# Refitting a helical minibinder to an ArsR family regulator

The surface covered by this binder was a largely helical face of a bacterial DNA-binding transcriptional regulator of the ArsR family, where hydrophobic side chains lay among charged ones. The 79-residue minibinder met it with its first and third helices.

Target sequence: MRRTPKPMLLDLVFAALSDATRRGLLTRLIDGEATVGELAEPLQMSLPAVSKHLRVLEDAGLLRRRINGRTHYITANPKPLHEAVNWIERHRQMWEGSFDKPASLVERAPPETPAGETGTPEMA

Starting binder: SNSAIFDLLETIARLLAKFLRKKLGDDEADELVESILKMIEKAKSEGGDDKKKAAEQIEEILKELKKLIKIIDEAEKKQ

The predicted pose of the binder on its target:
């Protein structure tokens, strides 16, 4: 609220994966390394348009870029998918732990969302 | 919403499955992947008002996704 945390990894991953073009790009990149041109040609898209999609994937951590001269080589990175699964699991466990105690055991949770905590809000 | 979480889990499962098939070959991945996708499809078709059932389904799906992740992590350690 007063200090907004960084976007959570799940938000970035969800936004990146919400677009069919980006899902297709990532699927192709799992099959093997590719240049931007190799990705653009089958989609009949301009290089700037494909690069915009790749930037969204890269910001979510879902790909890596290697530059050799003027050629950009792109590979897929599954680590953010692992992190998203872990985040979903942690979120569910927090809710299940809260079901058995009154949500307002103390008058209301004190200012709970301290900055810097990694997806583990205090509900005290 | 429950619908959004199951859609996300399906997307993640299909992407992780493709990583696994690339690392280990199609046959070794297919049985686990098929099981996970069936669980998700069932959960999406049964996503009614029963929040306890939905929570149990999510837990089962996550358990299987963690098996997928563990196998992928082990394959990556060989690099």
């Amino acid at each position: 609220m007063r200090r907004t945390p960084k976007p959570m990894l799940l938000d970035l991953v969800f936004a990146a994966l919400s677009d069919a073009t980006r899902r297709g790009l990532l699927t192709r990149l799992i099959d093997g390394e590719a240049t931007v041109g190799e990705l653009a040609e089958p989609l009949q898209m301009s290089l700037p348009a494909v690069s915009k999609h790749l930037r969204v994937l890269e910001d979510a951590g879902l790909l890596r870029r290697r530059i050799n001269g003027r050629t950009h080589y792109i590979t897929a990175n599954p680590k953010p998918l692992h992190e998203a699964v872990n985040w979903i699991e942690r979120h569910r466990q927090m809710w299940e732990g809260s079901f058995d105690k009154p949500a307002s055991l103390v008058e209301r949770a004190p200012p709970e969302t301290p900055a810097g905590e990694t997806g583990t809000p205090e509900m005290a | 919403s429950n619908s959004a979480i199951f859609d996300l889990l399906e997307t993640i499962a299909r992407l992780l499955a493709k990583f696994l098939r690339k690392k280990l070959g199609d046959d070794e991945a297919d049985e686990l992947v098929e099981s996970i996708l069936k669980m998700i499809e069932k959960a999406k078709s049964e996503g009614g008002d029963d929040k306890k059932k939905a929570a149990e389904q999510i837990e089962e799906i996550l358990k299987e996704l963690k098996k997928l992740i563990k196998i992928i992590d082990e394959a990556e350690k060989k690099q």

On binder helix 1, Leu8, Ile12, Leu15, Leu16 and Phe19 covered a nonpolar patch that included the target's Phe14, Leu17, Leu26, Ile30 and Leu81. Binder helix 3 ran along the target helix bearing His82, Val85, Glu89 and Arg92.

All structures and outcomes here were computed by comparing predicted interfaces, not measured. Each candidate was made from, and judged against, the best design so far, called the template. Mutations always refer to the binder.

## 1. Phe19His

Phe19His came out far behind in the prediction. The phenylalanine had rested against the target's Ile30, Ala76, Asn77 and Pro78, whereas the histidine variant could not be placed reliably. A smaller, more polar ring probably suited this mostly nonpolar site poorly.

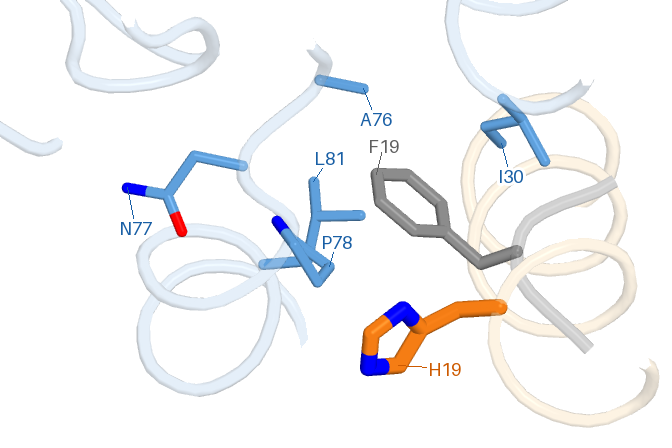
Phe19His, with the old side chain in gray, the new one in orange, and target residues Ile30, Ala76, Asn77, Pro78 and Leu81 in blue. Throughout, dashed lines are the polar contacts of just the one model drawn; the discussion ignores those that don't recur across predictions.

## 2. Lys18Tyr/Ala55Gly

Lys18Tyr/Ala55Gly was a poorer predicted binder, and its position on the target was uncertain. Lys18 had formed a salt bridge with the target's Asp31, and Ala55 a backbone hydrogen bond with the target's Arg92. Tyrosine lacks the positive charge and glycine tends to destabilize helices, so either could have been responsible.

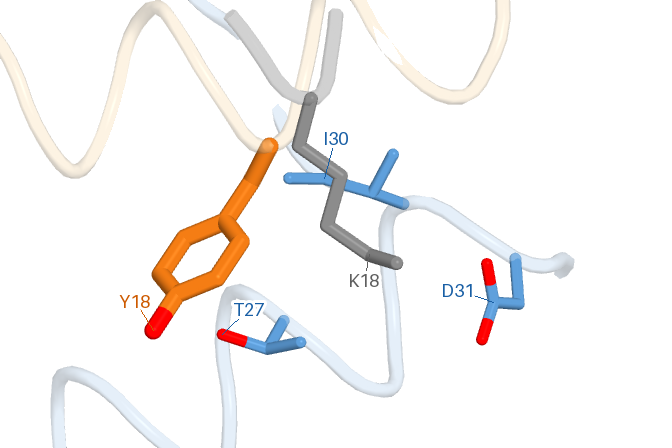
Lys18Tyr beside target residues Thr27, Ile30 and Asp31.

## 3. Thr11Ser/Glu59Met

Thr11Ser/Glu59Met was predicted to bind much more tightly and became the template. Glu59 had sat near the like charge of the target's Glu96; methionine instead lay against the target's Glu89, Arg92 and Trp95. Binder Ala55 and Ile58 also reached Trp95, and binder Lys51 reached the target's Phe99. Ser11 kept contact with the target's Leu17 but not its Arg23. Trading repulsion for nonpolar packing at position 59 was the likelier explanation, although neither mutation was tested alone.

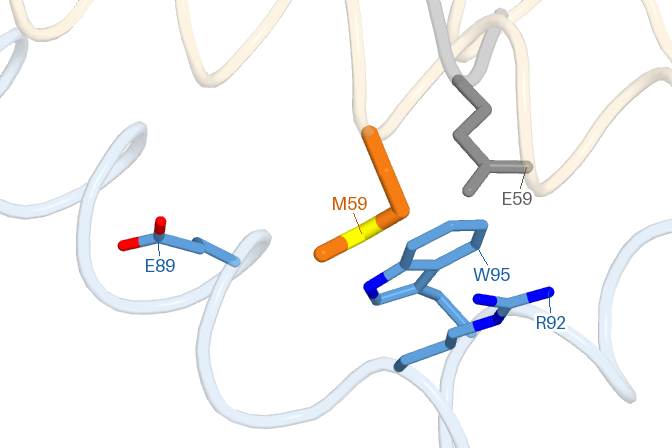
Glu59Met with target residues Glu89, Arg92 and Trp95.

## 4. Ala55Asn

Ala55Asn fell behind the new template in the prediction. Alanine had nestled against the target's Trp95 and Glu96, but asparagine found no lasting partner. Binder Ile58 and Met59 also lost Trp95, and Lys51 lost the target's Phe99, suggesting that the larger, polar side chain disturbed the close approach of the helices.

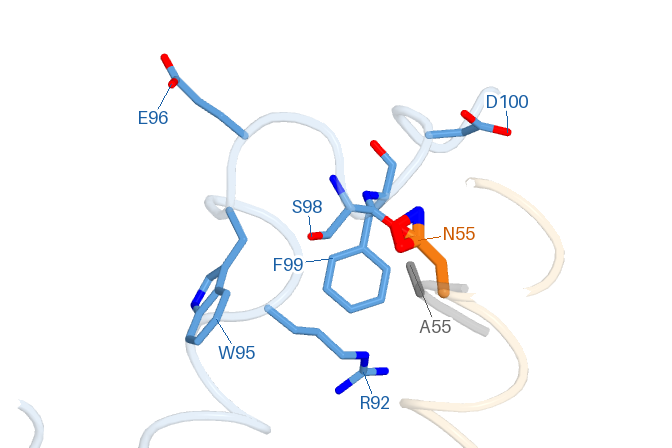
Ala55Asn near target residues Arg92, Trp95, Glu96 and Phe99.

## 5. Met59Arg

Met59Arg gave a far poorer predicted binder. Arginine gave up the target's Glu89 and Trp95 and placed its positive charge beside the target's Arg92, while binder positions 11, 55 and 62 also lost contacts. Glutamate and arginine had each met a like charge here, which argued for a neutral side chain.

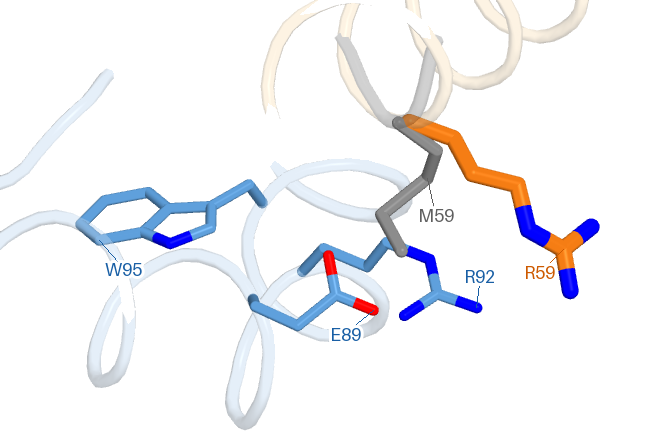
Met59Arg with target residues Glu89, Arg92 and Trp95.

## 6. Leu15Gln

With Leu15Gln, predicted binding was much weaker. Leucine had been surrounded by the target's Leu17, Leu26, Ile30 and Leu81, and without it no dependable binding mode emerged. Burying an amide among these hydrocarbons would probably have cost hydrogen bonds to water without replacing them.

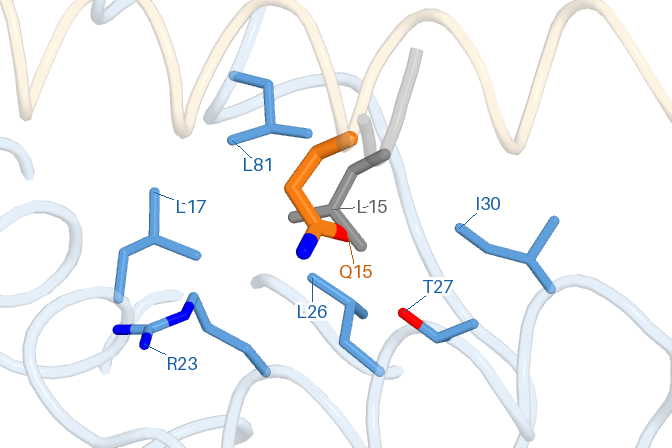
Leu15Gln among target residues Leu17, Leu26, Ile30 and Leu81.

## 7. Lys18Arg

Lys18Arg came out ahead in the prediction and was carried forward. Like lysine, arginine lay along the target's Thr27 and Ile30 and paired with its Asp31. The unchanged contacts did not explain the gain, though a guanidinium group can engage a carboxylate through paired hydrogen bonds.

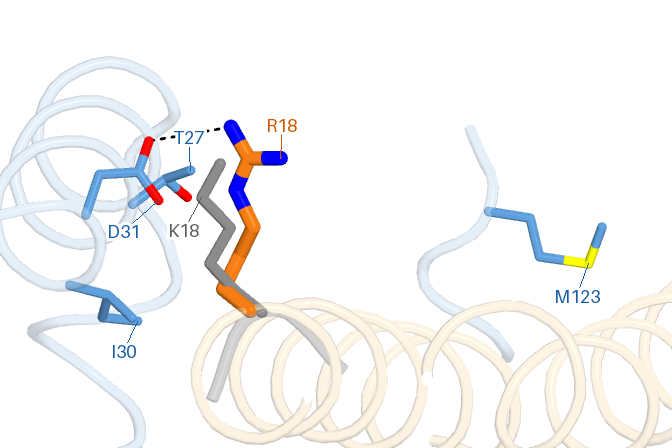
Lys18Arg beside target residues Thr27, Ile30 and Asp31.

## 8. Gly25Asp/Ile72Tyr/Asp73Gln

Gly25Asp/Ile72Tyr/Asp73Gln was a better predicted binder, and all three mutations entered the template. Ile72 had made no consistent contact, whereas tyrosine reached the target's Pro78 and His82. Position 73 only grazed His82 before and after, and loop position 25 stayed out of the interface. Binder Phe19 gained the target's Asn77 and Leu81, and binder Lys22 gained the target's Ile30. The new ring plausibly extended the interface, but its contribution was not isolated.

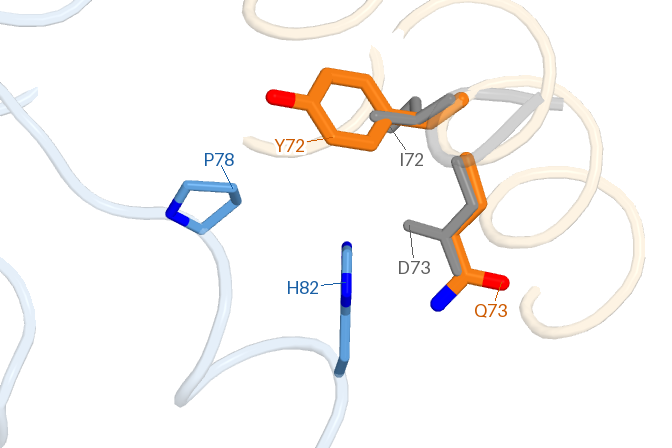
Ile72Tyr and Asp73Gln with target residues Pro78 and His82.

## 9. Leu16Phe/Arg18His/Lys22Arg

Leu16Phe/Arg18His/Lys22Arg was predicted to bind far more weakly. His18 lost the salt bridge to the target's Asp31, and Arg22 lost both the hydrogen bond to that residue's backbone and the contact with the target's Ile30. Phe16 added the target's His82, but binder Phe19 no longer reached the target's Leu81. The loosened hold on Asp31 may have accounted for part of the decline.

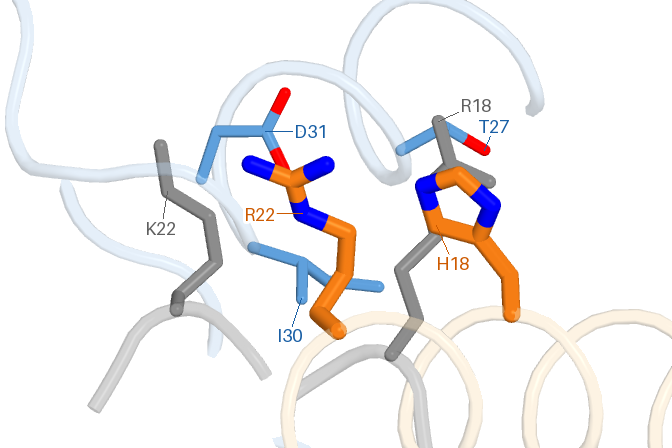
Arg18His and Lys22Arg beside target residues Thr27, Ile30 and Asp31.

## 10. Leu16Ala/Met59Glu

The prediction put Leu16Ala/Met59Glu far behind and left its placement unresolved. Alanine removed most of a side chain that had touched the target's Leu81. Glutamate replaced the methionine lying on the target's Trp95 and presumably restored the repulsion from its Glu96. Both changes could have contributed.

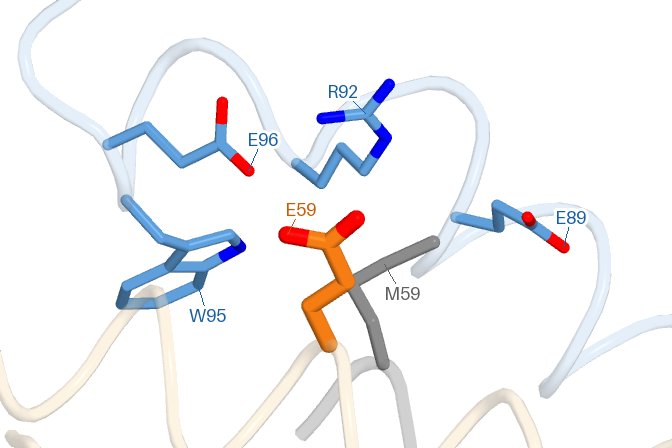
Met59Glu with target residues Glu89, Arg92, Trp95 and Glu96.

## 11. Ala4Trp/Phe19Ile/Lys22Trp

Ala4Trp/Phe19Ile/Lys22Trp was a much poorer predicted binder. Where Ala4 had touched the target's Val106, tryptophan spread over its Phe14, Phe99, Asp100, Pro102 and Leu105. However, Ile19 retained only the target's Ile30 and Pro78, Trp22 lost the hydrogen bond to the target's Asp31 backbone, and binder Leu16 left the target's Leu81. New contacts at the edge apparently could not repay these losses.

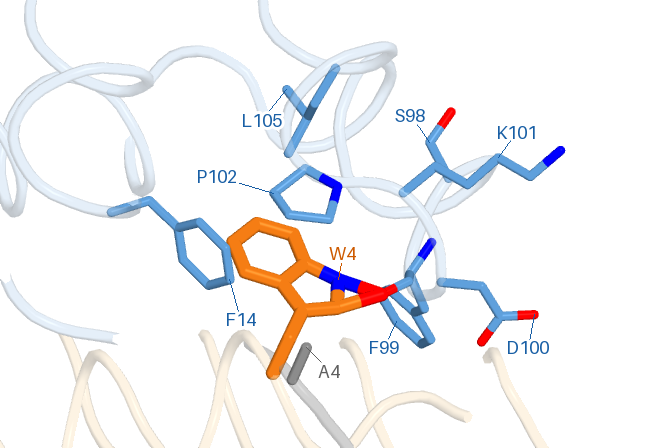
Ala4Trp near target residues Phe14, Phe99, Asp100, Pro102 and Leu105.

## 12. Leu9Tyr/Leu15Ile

Predicted binding weakened sharply with Leu9Tyr/Leu15Ile, and no well-defined complex was found. Leu9 had only brushed the target's Ile88, while Leu15 had fitted among its Leu17, Leu26 and Leu81. Isoleucine branches closer to the backbone and may have fitted less well, although the bulky tyrosine could also have interfered.

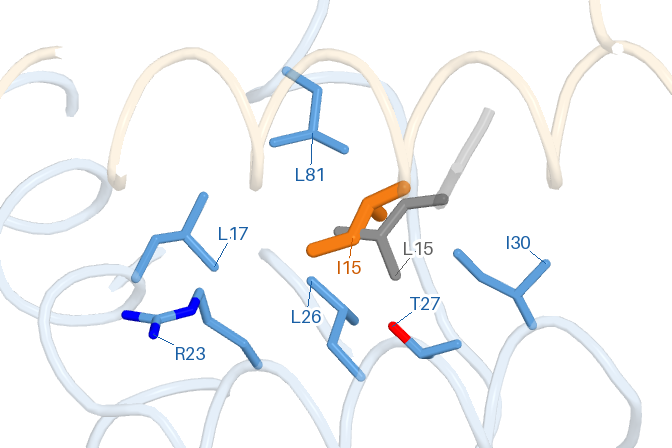
Leu15Ile among target residues Leu17, Leu26, Ile30 and Leu81.

## 13. Leu15Trp/Phe19Tyr

Leu15Trp/Phe19Tyr trailed far behind in the prediction, without a trustworthy orientation. Both original residues had touched the target's Leu81 within the hydrophobic patch. Tryptophan added considerable bulk and tyrosine a polar hydroxyl, either of which might have been hard to accommodate there.

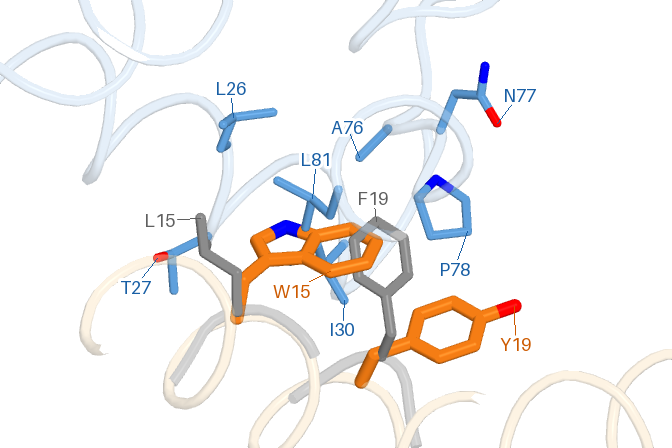
Leu15Trp/Phe19Tyr laid onto the template's pose, with target residues Leu26, Ile30, Ala76, Pro78 and Leu81.

## 14. Leu62Ile/Tyr72Phe

Leu62Ile/Tyr72Phe came out about level in the prediction, so the template was retained. Ile62 preserved the contacts with the target's Val85, Ile88 and Glu89, and Phe72 those with its Pro78 and His82. Position 62 thus seemed tolerant of altered branching, and the hydroxyl at position 72 seemed dispensable.

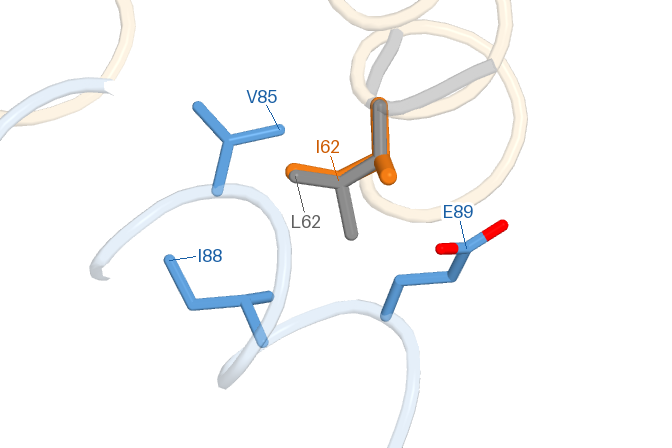
Leu62Ile with target residues Val85, Ile88 and Glu89.

## 15. Lys51Tyr/Glu56Ile/Ile69Leu

Lys51Tyr/Glu56Ile/Ile69Leu was predicted to bind much more weakly and could not be positioned with confidence. Lys51 had touched the target's Phe99 and formed a salt bridge with its Asp100, which tyrosine could not reproduce. Ile69 had rested on the target's His82 and Val85, while Glu56 had merely skimmed its Arg92. The lost charge and the reshaped side chain at position 69 were both plausible causes.

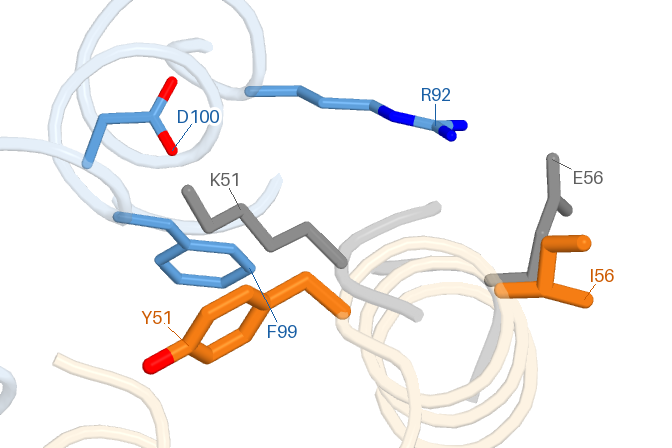
Lys51Tyr and Glu56Ile laid onto the template's pose, with target residues Arg92, Phe99 and Asp100.

## 16. Ile12Ala/Phe19Tyr

Ile12Ala/Phe19Tyr made a far poorer predicted binder with no settled binding mode. Alanine probably left a gap where Ile12 had met the target's Leu81, and tyrosine brought a hydroxyl to the site around the target's Ile30 and Pro78. Phe19Tyr again had a companion mutation, so its own cost remained unknown.

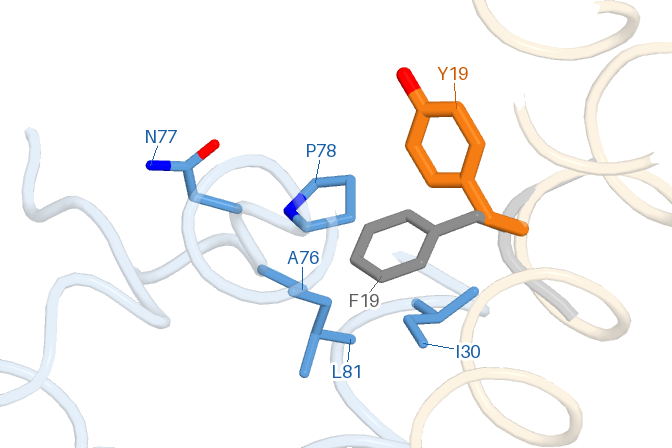
Phe19Tyr with target residues Ile30, Ala76, Asn77, Pro78 and Leu81.

## 17. Glu56Lys

Glu56Lys left predicted binding essentially unchanged and was not adopted. Glutamate had made only glancing contact with the target's Arg92, and lysine had no steady partner. Tolerance of a charge reversal suggested that this position contributed little.

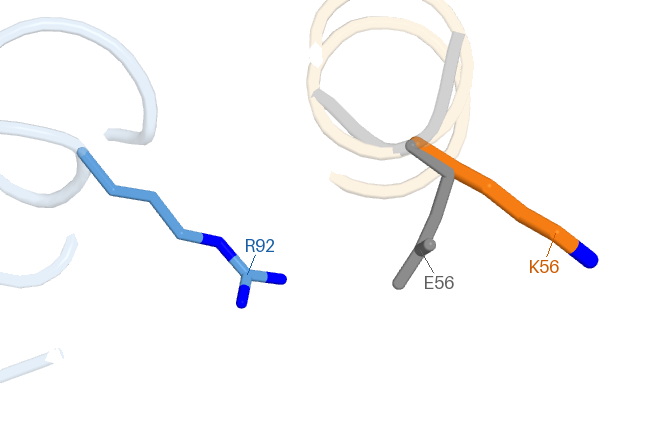
Glu56Lys near target residue Arg92.

## 18. Ile5Val/Ser11Met

Ile5Val/Ser11Met came out behind in the prediction. Valine lost faint contacts with the target's Ile88 and Leu105. Met11 kept the target's Leu17 and added its Arg23, but binder Lys22, Ala55 and Met59 lost the target's Ile30, Glu96 and Glu89, respectively. The pair may have shifted how the whole binder sat.

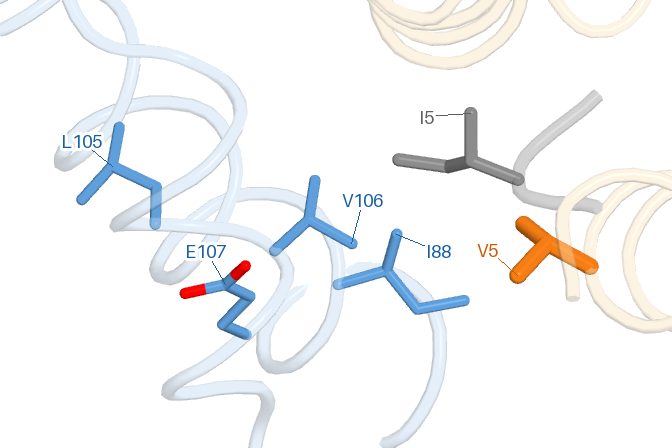
Ile5Val near target residues Ile88, Leu105, Val106 and Glu107.

## 19. Asp7Asn

Asp7Asn was roughly even with the template in the prediction and was not carried forward. Neither side chain engaged the target consistently, which probably explained why removing the charge mattered so little.

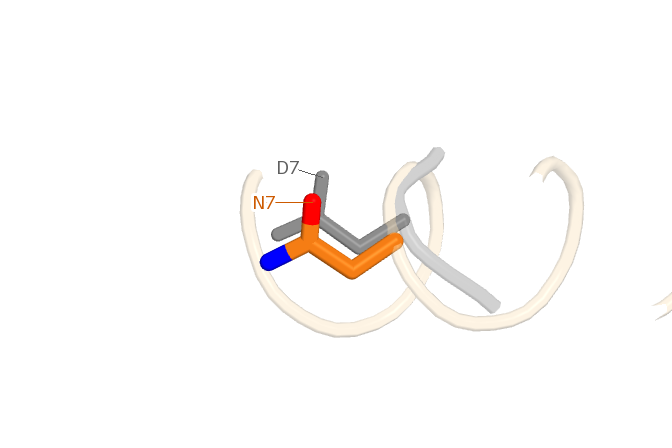
Asp7Asn, with no target residue close enough to be drawn.

## The resulting design

The best design overall was candidate 8, which carried Thr11Ser/Lys18Arg/Gly25Asp/Glu59Met/Ile72Tyr/Asp73Gln. It was a far better predicted binder than the starting design, and its interface was modelled with confidence.

Final binder: SNSAIFDLLESIARLLARFLRKKLDDDEADELVESILKMIEKAKSEGGDDKKKAAEQIMEILKELKKLIKIYQEAEKKQ

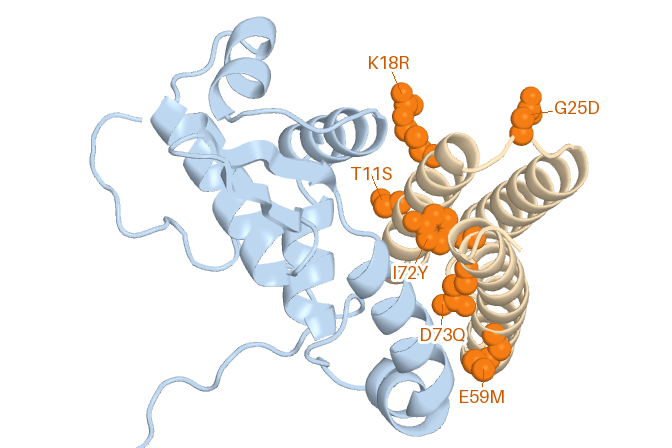
The whole final complex, with the target in pale blue, the binder in pale orange and the side chains that differ from the start as orange spheres.

## What the target wants from a binder

On binder helix 1, the predictions favored leucine at position 15 and phenylalanine at 19, seated in the patch formed by the target's Leu17, Leu26, Ile30, Pro78 and Leu81 and flanked by binder Leu8, Ile12 and Leu16. At the rim, they favored arginine over lysine at position 18 for pairing with the target's Asp31, whose backbone also accepted a hydrogen bond from binder Lys22.

On binder helix 3, they favored a small alanine at position 55 and a neutral, flexible methionine at 59, both against the target's Trp95. Aliphatic residues at 62, 65 and 69 covered the target's Val85, and either tyrosine or phenylalanine at 72 reached its Pro78 and His82. Binder Lys51 and Lys66 paired with the target's Asp100 and Glu89, respectively, while charge at binder positions 7 and 56 made little difference.

The clearest things to avoid, each shown by a single mutation, were polar replacements at binder positions 15, 19 and 55 and a positive charge at 59. Combined mutations argued, less decisively, against a negative charge at 59, reshaping the hydrophobic residues of helix 1, or giving up the salt bridges at 18 and 51.